# Side-chain replacements in a nanobody directed at a JAB domain-containing protein

A lysine stood out at the binding site of this JAB domain-containing protein, placing a positive charge on a loop beside strands rich in hydrophobic side chains. Every structure and binding effect described here was computed, and none was measured.

Target sequence: MSEEEIELFNRIKSSGGPGRNRGNIIGFYPSDEFLRTLTIEYKAEFASIFTMGINTHYLWVGTIDSILLPATLNDNHEILIKHTHPKGTPQPSHFDINWLIQAQENGSPQIKSMILPIGIDRISFDINTPCI

Starting nanobody: QVQLVESGGGSVQAGGSLRLSCAASGSDISNYAMAWFRQAPGKGREGVAVIDYVIAYADAVKGRFTISQDNAKNTLYLQMNSLKPEDTAMYYCAAADEWNPEDGRIPPALFDYWGQGTQVTVSS

The two are predicted to dock like this:
Amino acid sequence: MSEEEIELFNRIKSSGGPGRNRGNIIGFYPSDEFLRTLTIEYKAEFASIFTMGINTHYLWVGTIDSILLPATLNDNHEILIKHTHPKGTPQPSHFDINWLIQAQENGSPQIKSMILPIGIDRISFDINTPCI
Amino acid sequence: QVQLVESGGGSVQAGGSLRLSCAASGSDISNYAMAWFRQAPGKGREGVAVIDYVIAYADAVKGRFTISQDNAKNTLYLQMNSLKPEDTAMYYCAAADEWNPEDGRIPPALFDYWGQGTQVTVSS
């Protein structure tokens, strides 16, 4: 992990854990290793989101088997860069697919996203990927 | 890892069109940022187009070139329309594990996997 990632990890630990159902502004593009490390430590889904137009990176936090991602908004396009599956499921959920469909219907340029299943290499999905 | 082979290059007059293909094997291109680069004689490699979470183009080709991919065929494409003599270059297919969409930039150093290239020559 980079120095920025180590510092943020330690700050989350000092705070008693990650936030809930809100984006935390971060000043960097988080690595797969960082998200996987958080996922293993806190047993929750983590997502890296990039808001176009304001060039801002967010870290979003869910539960062991779900994450409430931000609604796609008209004033900025939220790009779901990647999110983790703590239980190692390589397929997108129905919610993952529907999120991407809604983003596209709202005019997002996003065409695919990435899943980071614990224990398995990253895998992409798009609106046509079979879901569970 | 992924192996990449370009085809579709050739000679064409200004205003013409060409379609480049990049056949991939060894891994699914859907899991990579896929890009086209070009290198004119005596110049460095420059990014032309990238397809990943979003699509981005170099300013010089916007509106004339279209990147696409067919995941079922594991193949990347570059449709080049309204070709100009300054588009003359060796064109390379490339793949990266990650690409940051923040700047729309396509830095060659980010890409670890490359094809051998296909020549495009545009005459006036």

Residues were numbered sequentially along each chain, without an antibody scheme. The target's lysine, Lys112, met CDR1 and CDR2, while CDR3 reached target Tyr29, Phe50 and Arg122. Each mutant was made from, and compared with, the best design so far, called the template. All replacements were in the nanobody.

## 1. D52G + I55V + D97L

Asp52 formed a salt bridge with target Lys112, Ile55 rested on target Ile111, and the Asp97 backbone hydrogen-bonded to target Arg122. Replacing all three was predicted to be neutral, and the template was kept. Gly52 and Val55 only grazed the target, while Leu97 preserved the backbone bond. The salt bridge therefore seemed dispensable, although new CDR3 hydrogen bonds to target Tyr29 and His57 may have compensated.

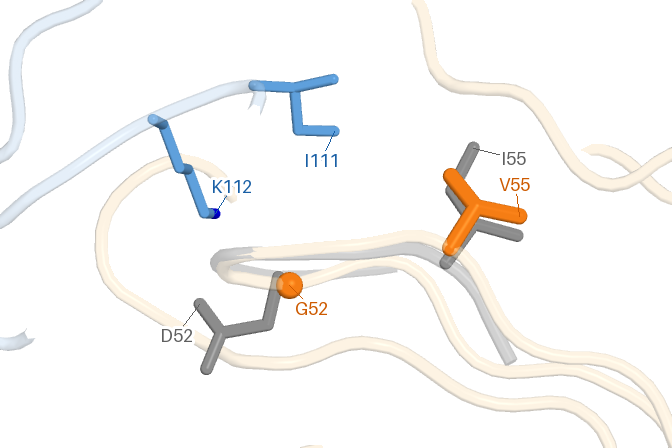
D52G and I55V near target Ile111 and Lys112, with old side chains gray, new ones orange and target residues blue. Only one of the repeated predictions is pictured each time, with dashes for its possible hydrogen bonds; the text follows the consensus of the predictions, so the two can differ.

## 2. Y32W + Y53I + W99Y

Tyr53 lay against target Ile81, Ser113 and Met114, its backbone paired with that of Ile111. The Tyr32 backbone bonded to target Lys112, and Trp99 brushed target Tyr29. The mutant was predicted to be deleterious and was set aside. Contacts at positions 32 and 99 were unchanged, but Ile53 exchanged target Met114 for Gln110 and Lys112, suggesting that it filled the tyrosine's space poorly.

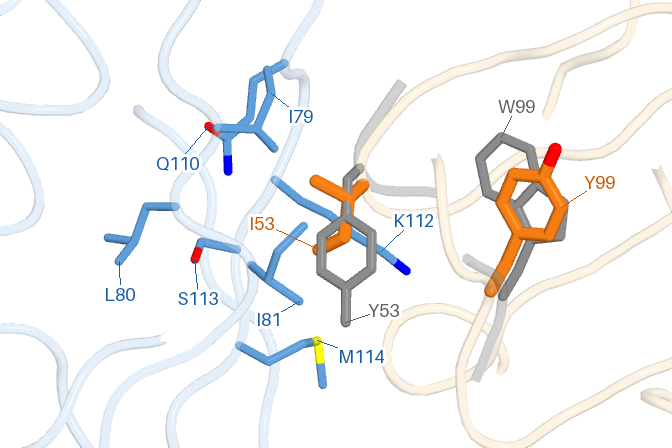
Y53I and W99Y, with target residues including Ile81, Gln110 and Met114.

## 3. I29Q + D52E + P101I

Ile29 skimmed target Lys112, the partner of Asp52, and Pro101 sat on target Phe50 and Ile81. These replacements were predicted to be deleterious and were dropped. Ile101 added target Ile79, yet Glu52 made no salt bridge, Gln29 had no lasting contact, and both neighbours of position 101 lost packing. The rigid proline may have been shaping CDR3.

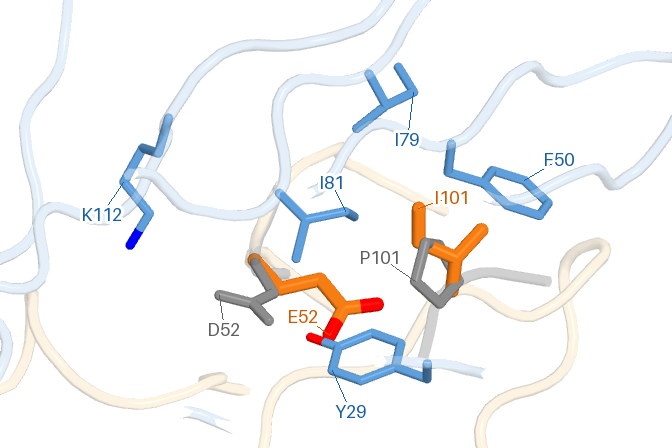
P101I and D52E, with target residues including Phe50, Ile79, Ile81 and Lys112.

## 4. I29F + S30T + E102D

Ile29 hardly met the target, whereas Ser30 hydrogen-bonded to target Lys112 and Ser124. Glu102 lay against target Phe50 and Asn55 and bonded to His57. The predicted effect was neutral, leaving the template unchanged. Phe29 found no steady partner, and Thr30, which also carries a hydroxyl, retained the serine's bonds. The shorter Asp102 lost target His57, perhaps offsetting this with a backbone bond to Asn55.

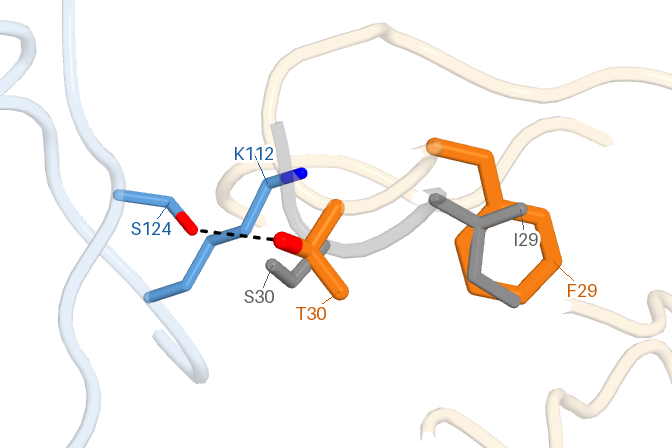
S30T and I29F, with target Lys112 and Ser124.

## 5. N31E + P101L

Asn31 hydrogen-bonded to the backbone and side chain of target Ser124, and Pro101 contacted target Phe50 and Ile81. Predicted to be deleterious, the pair was not retained. Glu31 lost those bonds, and Leu101 traded target Ile81 for Ile79. Either the missing amide or the missing proline ring could have been responsible.

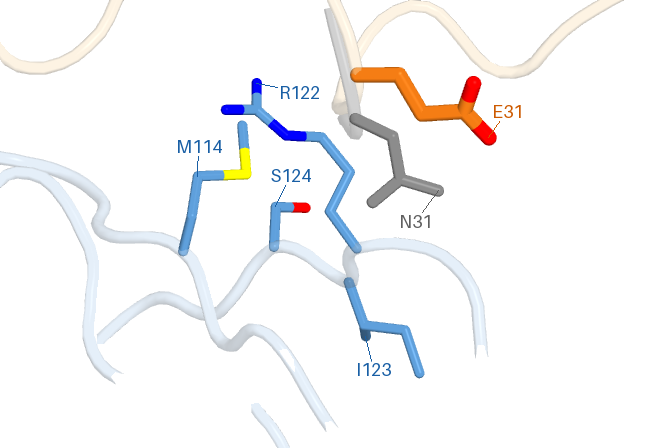
N31E beside target Met114, Arg122, Ile123 and Ser124.

## 6. Y53F + V54A + P101E

Tyr53 and Pro101 both touched target Ile81, while Val54 leaned on target Pro109. This combination was predicted to be strongly deleterious, so the template stood. Ala54 kept its contact, but Phe53 and Glu101 both lost target Ile81, and the Asp52 salt bridge disappeared. Although Glu101 bonded to target His57, placing a carboxylate against the nonpolar Phe50 was probably costly.

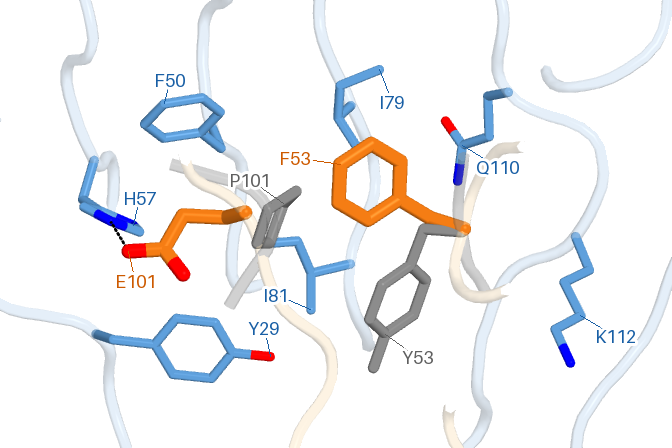
Y53F and P101E, with target residues including Phe50, His57, Ile79 and Ile81.

## 7. Y32R + I55V + W99F

Tyr32 met target Lys112 through its backbone, Ile55 contacted target Ile111, and Trp99 lay at the edge of the interface. The replacements were predicted to be neutral and were not adopted. Arg32 kept the backbone bond, Val55 made only a glancing contact, and Phe99 had no steady one. The original side chains apparently contributed little.

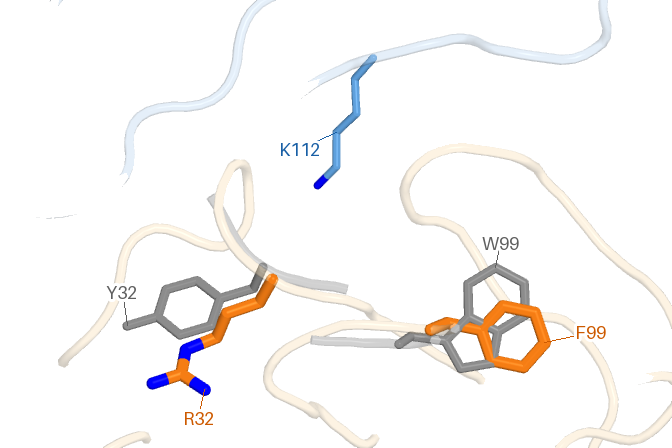
Y32R and W99F, with target Lys112.

## 8. D52I + Y53R + W99G

Asp52 paired with target Lys112, Tyr53 covered target Ile81 and Met114, and Trp99 grazed target Tyr29. A strongly deleterious effect was predicted, and the mutant was discarded. Arg53 and the Gly99 backbone gained hydrogen bonds to target Tyr29, but the new positive charge lay near target Arg122, and Ile52 scarcely made contact. Repulsion and the cost of a charge among isoleucines plausibly outweighed the added bonds.

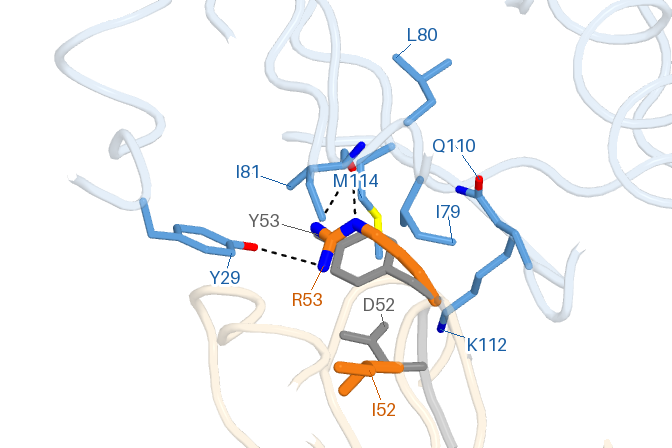
Y53R and D52I, with target residues including Tyr29, Ile79, Ile81 and Lys112.

## 9. I29L + D52L + D97L

Ile29 brushed target Lys112, Asp52 formed a salt bridge with it, and the Asp97 backbone bonded to target Arg122. The three leucines were predicted to be beneficial, and this mutant became the template. Leu52 lay against the lysine, Leu97 kept the backbone bond, and Leu29 had no steady contact. New hydrogen bonds joined framework Gln69 to target Lys112 and Tyr53 to target Tyr29, while the Tyr32 bond was lost. Nonpolar packing with a neutral hydrogen bond may have suited the lysine better than the salt bridge, though no replacement was tested alone.

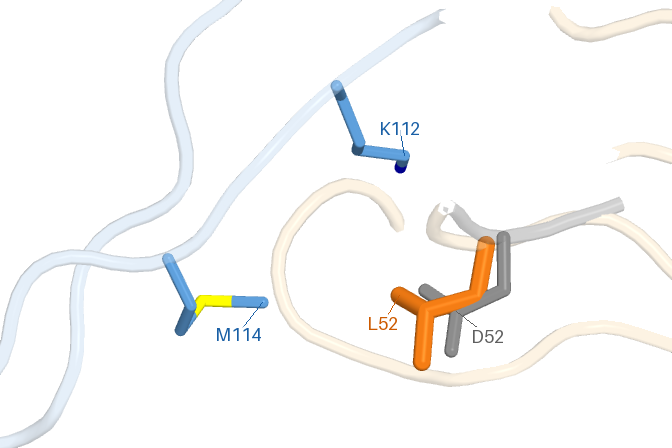
D52L beside target Lys112 and Met114.

## 10. S30D + Y53M + I55M

Ser30 bonded to target Lys112 and Ser124, Tyr53 engaged target Tyr29, Ile81 and Met114, and Ile55 touched target Ile111. The change was predicted to be deleterious and was not carried forward. Asp30 gained a salt bridge to the lysine, but Gln69 lost its bond there. Met53 gave up target Tyr29 and Met114, and Met55 made little contact. Flexible methionine was possibly a poor substitute for the aromatic ring.

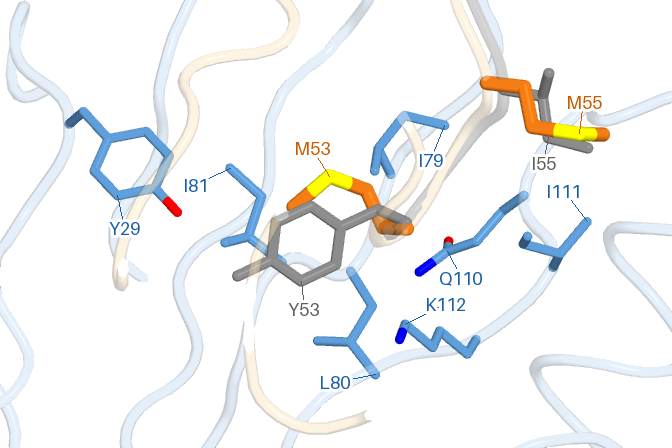
Y53M and I55M, with target residues including Tyr29, Ile81 and Ile111.

## 11. L29S + N100I + P107S

Asn100 rested on target Tyr29, whereas Leu29 and Pro107 had no persistent partners. This mutant was predicted to be beneficial and replaced the template. Ile100 spanned target Tyr29, Phe50 and Ile81, and Pro101 exchanged target Ile81 for Met52. Tyr53 added packing on target Ile79 and Ser113, although it and Glu102 lost their side-chain hydrogen bonds. Fuller hydrophobic coverage was the likeliest explanation, but the serines, neither in steady contact, could have acted indirectly.

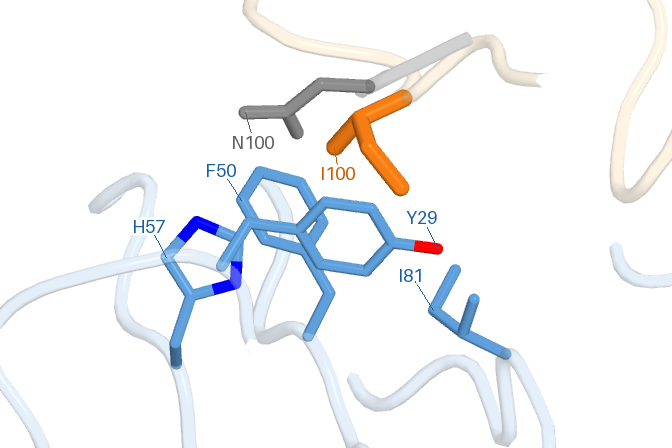
N100I among target Tyr29, Phe50, His57 and Ile81.

## 12. L97F + E102Y

Leu97 offered only its backbone bond to target Arg122, and Glu102 lay on target Phe50 and Asn55. Together the replacements were predicted to be beneficial, and both entered the template. Phe97 added packing against target Asp32 and Arg122. Tyr102 kept the earlier packing, extended it to target His57, and hydrogen-bonded to both His57 and, through its backbone, Asn55. The broad rings seemingly more than repaid the loss of a salt bridge from Glu98 to target Lys82.

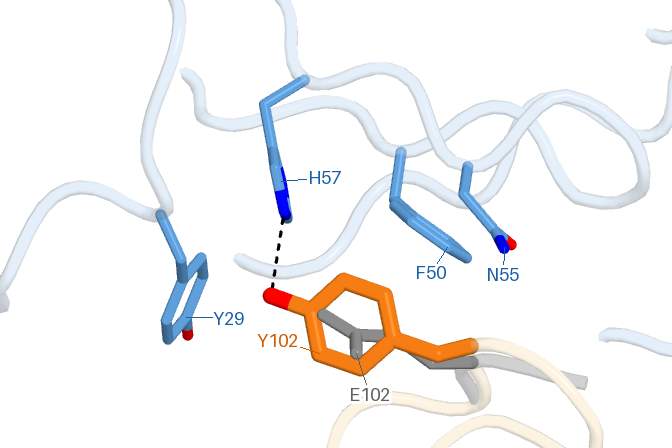
E102Y among target Tyr29, Phe50, Asn55 and His57.

## 13. N31S + Y53A + E98D

Asn31 bonded to target Ser124, Tyr53 sat among target Ile79, Ile81, Ser113 and Met114, and Glu98 engaged target Tyr29 and Arg122. Shortening all three was predicted to be strongly deleterious, and the template was retained. Asp98 regained target Lys82, but Ser31 lost the asparagine's bonds and Ala53 made only backbone bonds. Ile100 also lost its packing, suggesting that it had depended on the nearby tyrosine.

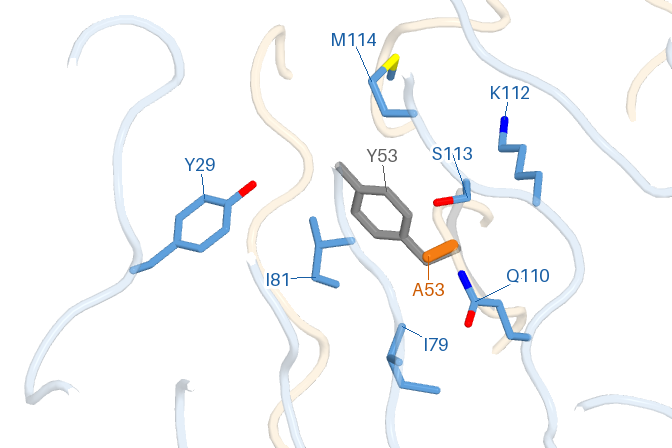
Y53A, with target residues including Ile79, Ile81, Ser113 and Met114.

## 14. Y53K + V54L + I100Q

Tyr53 and Ile100 shared the hydrophobic surface around target Ile81, and Val54 touched target Pro109. The mutant was predicted to be strongly deleterious and went no further. It could not be placed reliably on the target, so no contacts could explain the result. Charged and polar groups were presumably ill suited to that surface.

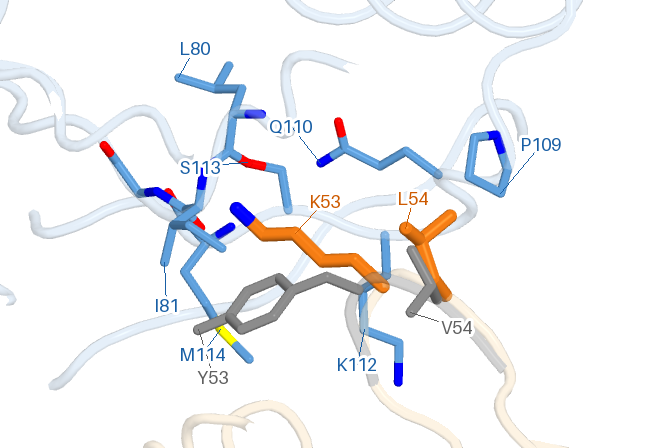
Y53K and V54L laid onto the template's pose, with target residues including Ile81, Pro109 and Met114.

## 15. L52Q + F97D + P101I

Leu52 by now only skimmed the target, Phe97 lay against target Asp32 and Arg122, and Pro101 met target Phe50 and Met52. The predicted effect was strongly deleterious, leaving the template in place. Gln52 remained marginal, Asp97 kept only the backbone bond, and Ile101 had no stable contact. Tyr53 and Ile100 also lost some packing, consistent with a change in CDR3 shape that spread across the interface.

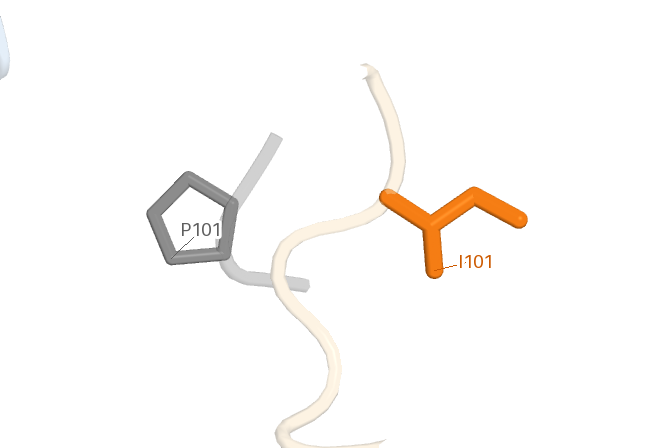
P101I with the template laid onto the mutant's pose and no target residues drawn.

## The final design and the preferences of the target

Mutant 12 was the best design, predicted to be far better than the start, with a confidently modelled interface. It carried I29S + D52L + D97F + N100I + E102Y + P107S.

Final nanobody: QVQLVESGGGSVQAGGSLRLSCAASGSDSSNYAMAWFRQAPGKGREGVAVILYVIAYADAVKGRFTISQDNAKNTLYLQMNSLKPEDTAMYYCAAAFEWIPYDGRISPALFDYWGQGTQVTVSS

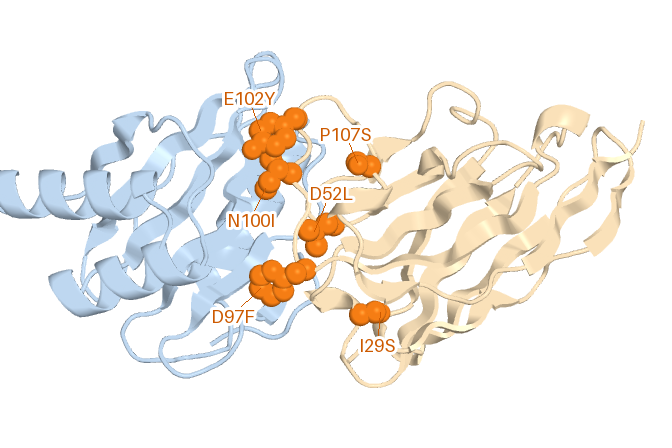
The final complex, with the target pale blue, the nanobody pale orange and side chains that differ from the start as orange spheres.

The predictions favored hydrophobic coverage of target Tyr29, Phe50, Ile79 and Ile81, supplied by nanobody Tyr53, Ile100 and Pro101. They also favored flanking aromatic rings, with Phe97 against target Arg122 and Tyr102 against target His57. Polar anchoring came from a small hydroxyl side chain at position 30 and asparagine at 31, both facing target Ser124, along with Gln69 at target Lys112 and Glu98 at target Arg122. Position 52 needed no acid, and nanobody positions 29, 32, 55 and 99 appeared tolerant.

The predictions argued against replacing Tyr53 or Pro101, since every such mutant fared worse, and far worse whenever either position received a charge. Salt bridges seemed not worth pursuing at the expense of packing. Because replacements always came in groups, these preferences remained inferences from recurring patterns.